Researcher: A phenylalanine on a helix is the lone aromatic residue at the site in question, on a bacterial DUF4332 domain-containing protein. The binder is a 65-residue miniprotein.

The target sequence is MQFVSMVAGMSEDTFAEVIGSSPRKIRETLFARLNIKAKKQIGLRVHGKLEHRTKKLHERLKTAQSANEDKLCEELVRNWLFTKRPLLKATLDHLGVKNDNGLVDEDPVFFKELTAEKVADLVNVLKAAHPVEHIRLYLAFVGVPDAALDDGFRAAA

The starting binder is RSRFDKEEFLKEAREHLAELAEAARTSAEAARYLELFKDTYRFFANRFGLTPEQIEAAIREATGQ

This is the structural model for those sequences.
Amino acid sequence: MQFVSMVAGMSEDTFAEVIGSSPRKIRETLFARLNIKAKKQIGLRVHGKLEHRTKKLHERLKTAQSANEDKLCEELVRNWLFTKRPLLKATLDHLGVKNDNGLVDEDPVFFKELTAEKVADLVNVLKAAHPVEHIRLYLAFVGVPDAALDDGFRAAA
Amino acid sequence: RSRFDKEEFLKEAREHLAELAEAARTSAEAARYLELFKDTYRFFANRFGLTPEQIEAAIREATGQ
């Protein structure tokens, strides 16, 4: 539901990176659950064929009305964010939060309390080095309220 | 999440490195993803206490070098 919507709303380029950098176990489970028929060796040996399955998966997620895949989509985004540690570190450093190259031991509660003003400040600092889409995906993943995201991203200069 | 089974994570990561290395022989996109995931493996393996020598040996073994 929450994470299915997040993944379905990604640009094609971001979604392709998320799937292409994902563990095989996660993506093949999603393909199977959404009845994307390519159980042959395509996903294991030729990434060009994975591109076809990836585009099909993205299209089906956009029209999916089930939250059954929500946990798998959360795992996809989490694994993709592990590859975006410069963004994570820059965000946490700006907020003054101690972190190990973007990793924290537990989810910081303060994200749930971020205001639109603080979100706009983050976007303006981070957008020079990081795609605005990736900044939004990270903040959404860590629990920044939708209202703060909507208003903050709109207010960012 | 920060808590997970370290040994299982690294094992799955090595399997993923192997898959990407095979695909990288014929795909420039897979080669980009391979380098991205090598960096991810190095970070977590170092955090879990492996030495640089152990980490690079594991990457070489997983990717068929």

What happens with F9Y, in the binder's first helix?

Modeller: It ranks about the same. Like every structure and outcome here, that is a model's prediction, plausible but unchecked by experiment. The substitution adds a hydroxyl to the ring, but neither version has a reliable placement on the target, so there are no contacts to compare. The starting design remains the incumbent, the best so far.

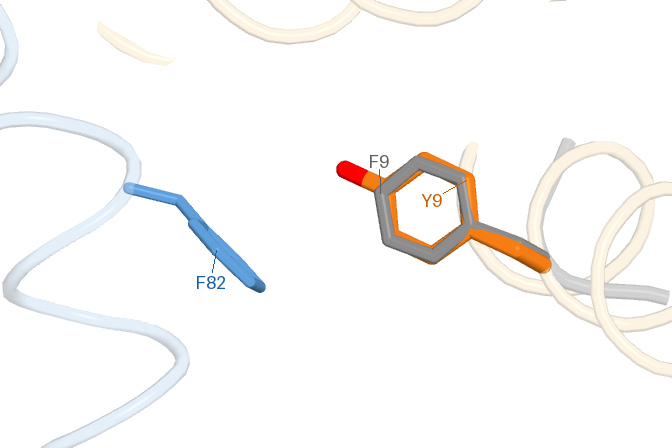
F9Y near target Phe82, with the old side chain in gray, the new in orange and the target in blue. Only one of the repeated predictions is pictured each time, with dashes for its possible hydrogen bonds; some don't hold up in repeat predictions, and the text doesn't count them.

Researcher: What about F37H and D39E together, in the second helix?

Modeller: This candidate is a far better predicted binder, and a definite pose emerges. Binder His37 rests against target Phe82 and Thr83, while binder Glu39 forms a salt bridge with target Arg85 and a hydrogen bond to target Asn101. Histidine offers a smaller, more polar ring, and glutamate reaches farther than aspartate. Either could matter, so the credit is shared. Both enter the new incumbent.

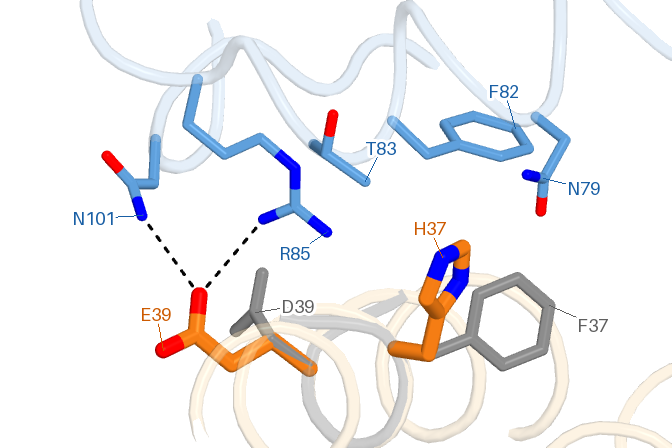
F37H and D39E by target Phe82, Thr83, Arg85 and Asn101, with the old binder laid onto the new pose.

Researcher: How does L36N fare, in the same helix?

Modeller: It ranks worse. Asparagine keeps leucine's packing on target Thr83 and the backbone hydrogen bond to target Arg85, so the local contacts don't explain it. Elsewhere, binder His37 loses target Phe82 and binder Arg47 stops packing on target Asp105. The first helix gains contacts, apparently too little to compensate. Leu36 stays.

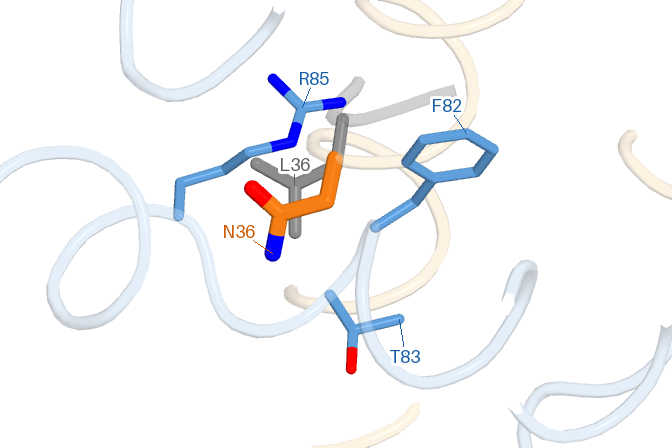
L36N beside target Phe82, Thr83 and Arg85.

Researcher: And R47F, toward the end of the second helix?

Modeller: That comes out far behind in the prediction. Binder Arg47 lies against target Asp105, on a loop, and forms a salt bridge with it. Phenylalanine has bulk but no charge to offer a carboxylate, which may be why the candidate has no dependable pose.

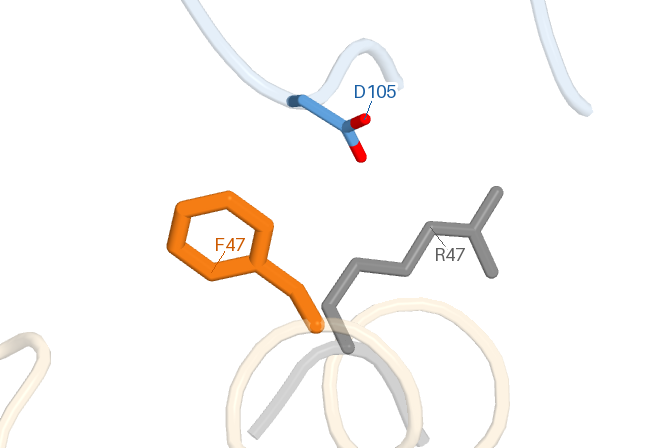
R47F by target Asp105, with the variant laid onto the earlier design's pose.

Researcher: What does E39A do?

Modeller: The candidate is predicted to bind much worse. The salt bridge to target Arg85 and the hydrogen bond to target Asn101 disappear, and alanine only grazes Arg85 and Leu103 of the target. Binder His37 also loses target Phe82, though binder Glu19 gains a salt bridge with target Arg27. Glutamate's reach, its charge or both seem important at position 39, and it is retained.

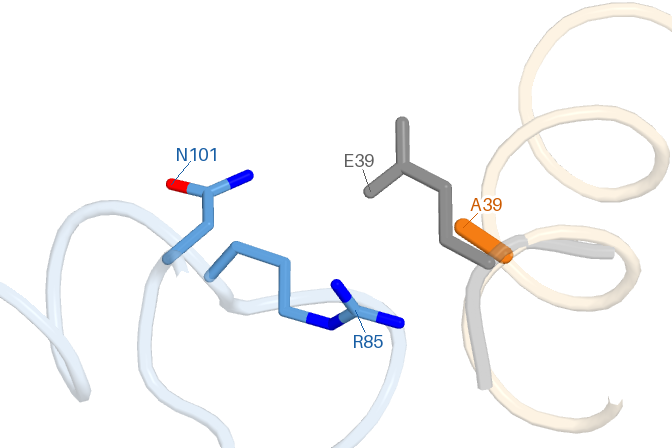
E39A with target Arg85 and Asn101.

Researcher: Suppose the second helix takes F43S.

Modeller: It ranks far worse. The ring of binder Phe43 lies across a target loop, touching Asp100, Leu103, Val104 and Asp105. Serine is small and polar and cannot cover the hydrophobic leucine and valine. Losing that cover probably explains why the model no longer settles on a pose.

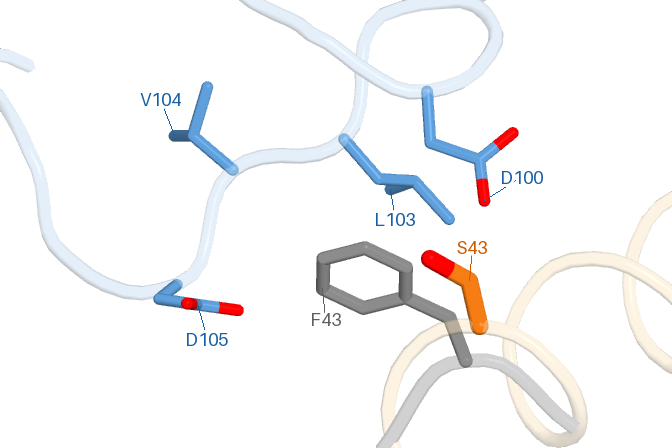
F43S by target Asp100, Leu103, Val104 and Asp105, overlaid on the earlier design's pose.

Researcher: How about E19Y, in the first helix, combined with F43L?

Modeller: The pair makes a much poorer predicted binder, with no trustworthy placement. In the incumbent, Glu19 packs on target Arg24 and hydrogen bonds to its backbone. Tyrosine replaces that acid with a bulky neutral ring, while leucine takes away the flat face that Phe43 presents to the target loop. The damage could come from either.

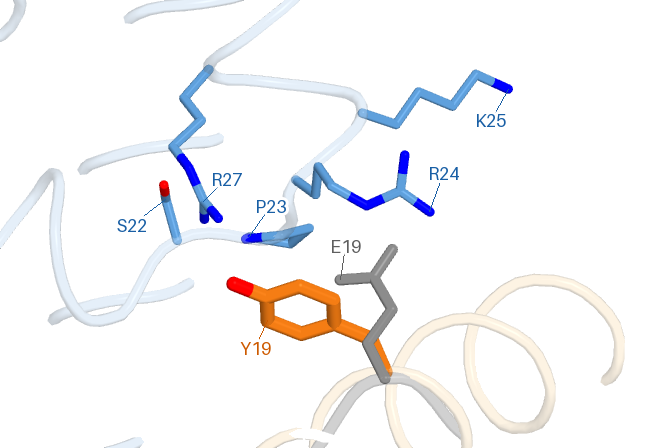
E19Y near target Pro23, Arg24 and Lys25, overlaid on the earlier design's pose.

Researcher: What is the result of H16W, also in the first helix?

Modeller: It comes out behind in the prediction. Binder His16 packs on target Pro23, and the larger tryptophan spreads over target Ser21 and Ser22 as well. However, binder His37 loses its contact with target Thr83. The bigger ring may nudge the binder out of its fit, so touching more of the target need not help. His16 stays.

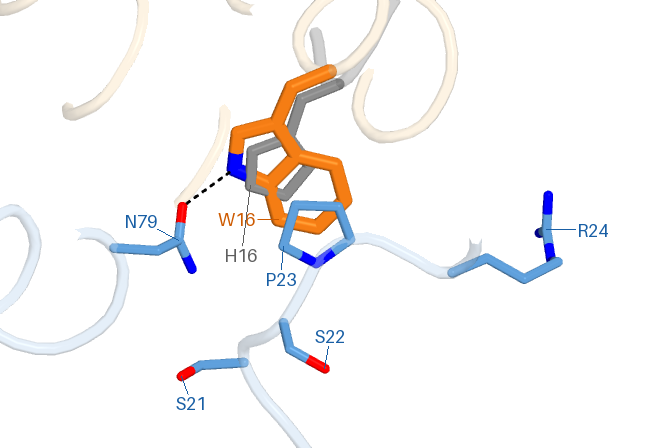
H16W with target Ser21, Ser22 and Pro23.

Researcher: What does the model make of F43M?

Modeller: It is predicted to bind far worse, and the pose becomes uncertain. Methionine is hydrophobic and fairly large, but it is a flexible chain where phenylalanine is a rigid plate. Taken with the serine result, this suggests that the target loop around Leu103 and Val104 needs the ring's shape as well as a greasy surface.

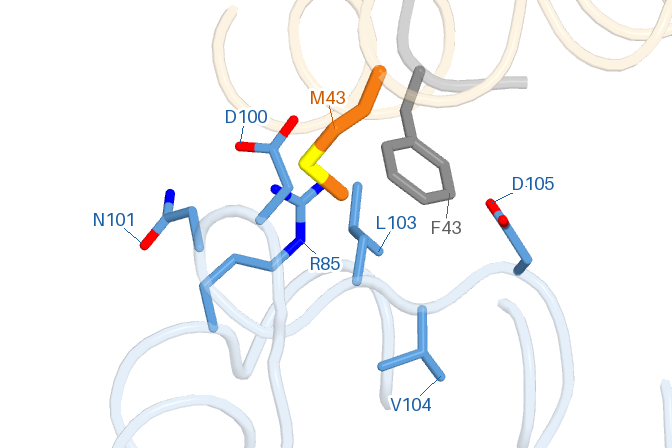
F43M by target Asp100, Leu103, Val104 and Asp105, overlaid on the earlier design's pose.

Researcher: And R47A?

Modeller: That candidate ranks much worse. Alanine makes no lasting contact with the target, so the salt bridge to target Asp105 is gone. Binder Tyr33 and His37 pick up target Gly20 and Asn79 respectively, but His37 loses target Phe82, and binder Glu39 loses its hydrogen bond to target Asn101. With both a large and a small neutral replacement falling behind, arginine's charged tip looks valuable.

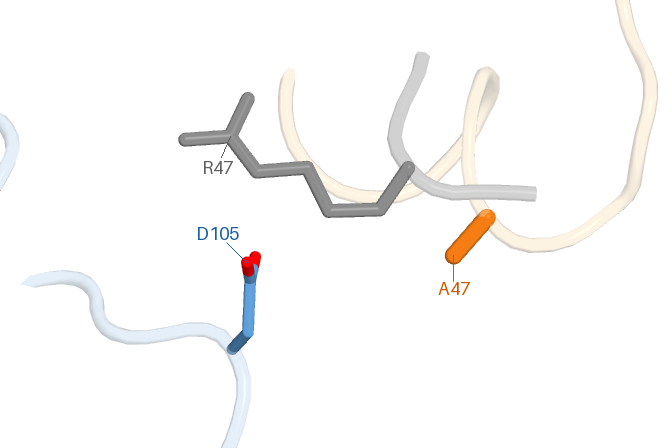
R47A opposite target Asp105.

Researcher: What if T40W and F43V, a helical turn apart, go in together?

Modeller: They come out far behind in the prediction, without a reliable pose. Binder Thr40 packs on target Phe82 and hydrogen bonds to target Arg85, and tryptophan may be too bulky for that space. Valine, meanwhile, is much smaller than the ring covering the target loop. Since other replacements of Phe43 do this much harm alone, the tryptophan can't be judged separately.

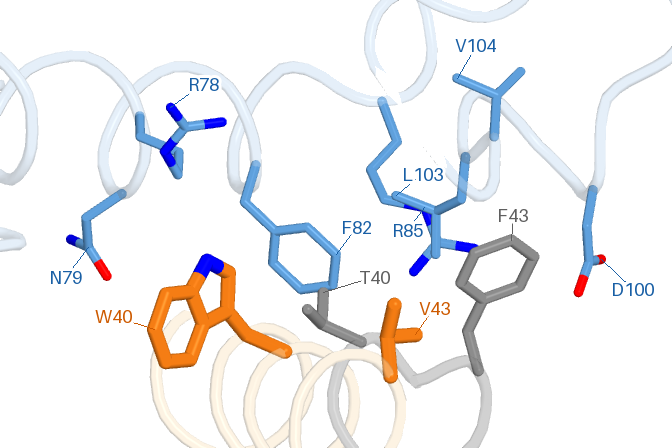
T40W and F43V among target Phe82, Arg85, Leu103 and Val104.

Researcher: How does E19V compare with the incumbent?

Modeller: It is a far poorer predicted binder, and the model cannot place it with confidence. Valine has no way to make glutamate's side-chain hydrogen bond to the backbone of target Arg24, and no charge to complement Arg24 and Lys25 there. Its branched shape is also less favorable in a helix. The incumbent keeps Glu19.

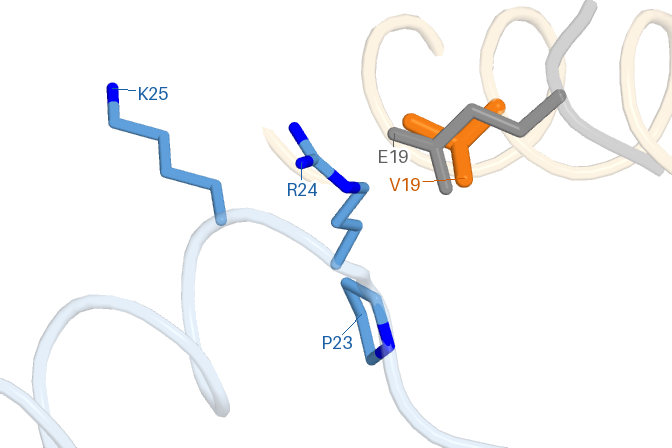
E19V near target Pro23, Arg24 and Lys25.

Researcher: What about F44V, in the second helix?

Modeller: The prediction puts it far behind. Binder Phe44 packs on target Phe82, ring against ring, whereas valine keeps no consistent hold on the target. Binder His37 loses Phe82 too. In the first helix, His16 gains a hydrogen bond to the backbone of target Ser21 and Glu19 a salt bridge with target Arg27, but these seem a poor exchange for enclosing the target's aromatic residue.

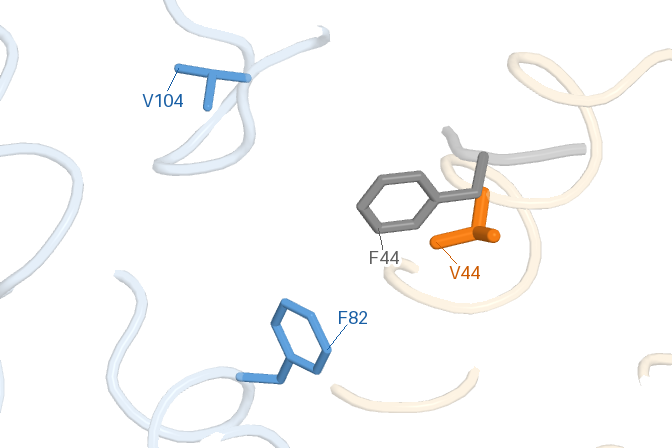
F44V with target Phe82 and Val104.

Researcher: How do L36A and T40V do as a pair?

Modeller: This candidate ranks better and becomes the incumbent. Binder Ala36 keeps the packing on target Thr83 and the backbone hydrogen bond to target Arg85. Binder Val40 still packs on target Phe82 but gives up threonine's hydrogen bond to Arg85. Valine is about threonine's size and entirely nonpolar, which may suit the neighboring ring.

Binder His16 also gains contacts with target Ser21 and Ser22, and binder Tyr33 with target Gly20, while His37 lets go of target Thr83. The binder may be settling slightly differently, but neither substitution can claim the gain alone.

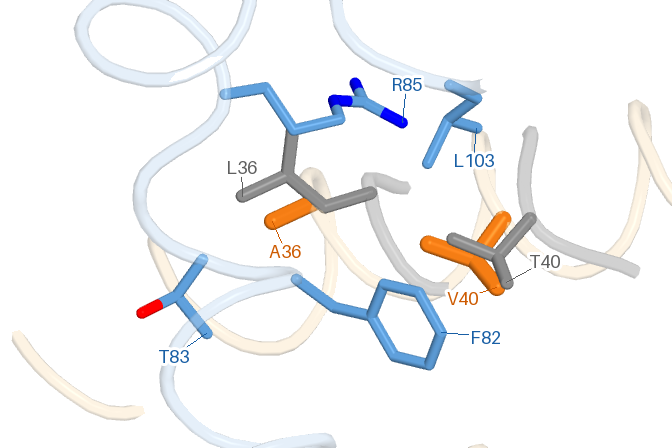
L36A and T40V with target Phe82, Thr83, Arg85 and Leu103.

Researcher: And E19D on that background?

Modeller: It is predicted to bind better, so Asp19 is carried forward. Aspartate keeps the packing on target Arg24 and the hydrogen bond to its backbone, although it lacks the salt bridge that glutamate makes with Arg24 in the preceding incumbent. Binder His16 now reaches target Asn79, and binder Leu20 meets target Ser21. The shorter acid plausibly lets the first helix sit closer.

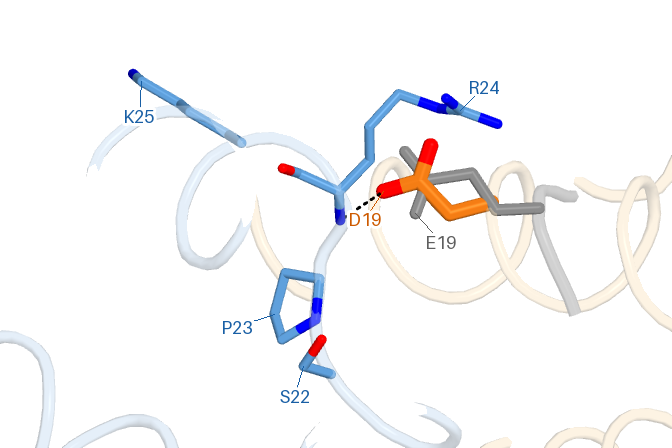
E19D beside target Ser22, Pro23, Arg24 and Lys25.

Researcher: What comes of D19S with E39D?

Modeller: The combination is a poorer predicted binder. Ser19 loses the backbone hydrogen bond and merely brushes target Arg24 and Arg27. Binder Glu39 in this incumbent packs on target Arg85, while Asp39 hardly reaches Arg85 or Leu103. Binder His16 also loses target Asn79. Both side chains may be too short, though their shares can't be separated. Neither is kept.

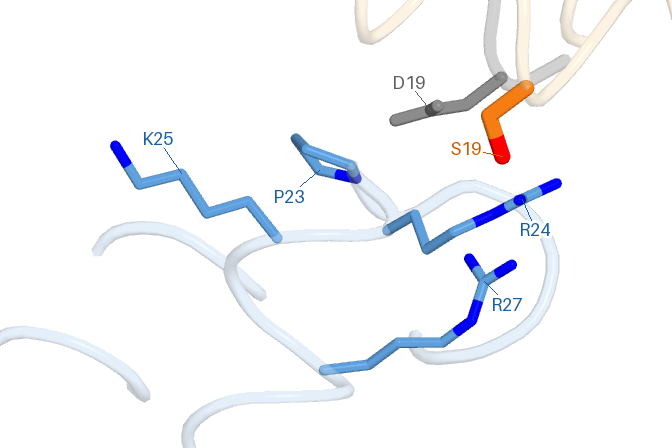
D19S near target Arg24, Lys25 and Arg27.

Researcher: And D19N with R47K?

Modeller: That ranks far worse, despite the conservative chemistry. Binder Asn19 still packs on target Arg24 and hydrogen bonds to it, though no longer to its backbone, and binder Lys47 keeps the salt bridge with target Asp105. Binder His16 gains a hydrogen bond to the backbone of target Ser22 but loses target Asn79, and binder Leu20 loses target Ser21. The contacts hardly account for so large a drop. The missing negative charge, the missing guanidinium group or both could be responsible.

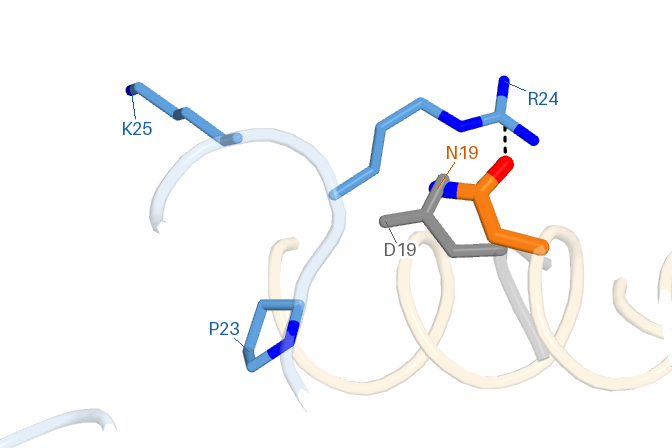
D19N beside target Pro23, Arg24 and Lys25.

Researcher: Which design is best overall?

Modeller: The one carrying E19D, L36A, F37H, D39E and T40V. It is a far better predicted binder than the start, and its interface is modelled with confidence.

Its sequence is RSRFDKEEFLKEAREHLADLAEAARTSAEAARYLEAHKEVYRFFANRFGLTPEQIEAAIREATGQ

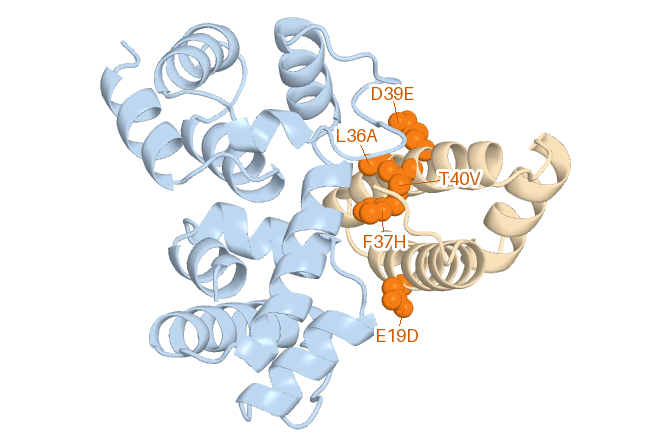
The final complex, with the target in pale blue, the binder in pale orange and the side chains that differ from the start as orange spheres.

Researcher: So what does this target want from a binder?

Modeller: The predictions favor a helix that surrounds target Phe82 and covers the nearby loop. On the binder, that means an aromatic Phe44 and a compact Val40 against Phe82, with His37 also touching it and hydrogen bonding to the backbone of target Asn79. Phe43 supplies a flat ring over target Leu103 and Val104. Around this core, they favor arginine at 47 for target Asp105 and glutamate at 39 for target Arg85, with a small Ala36 beside target Thr83. Support for Ala36, His37 and Val40 comes from paired substitutions.

On the first helix, they favor a short acid at 19 for the backbone of target Arg24, and histidine at 16 against target Ser21, Ser22, Pro23 and Asn79.

They argue against giving up the rings at 43 and 44, removing the charges at 19, 39 and 47, or placing tryptophan at 16 or asparagine at 36. Extra contacts at one spot are not enough when the fit around target Phe82 and Thr83 suffers more than the rest gains.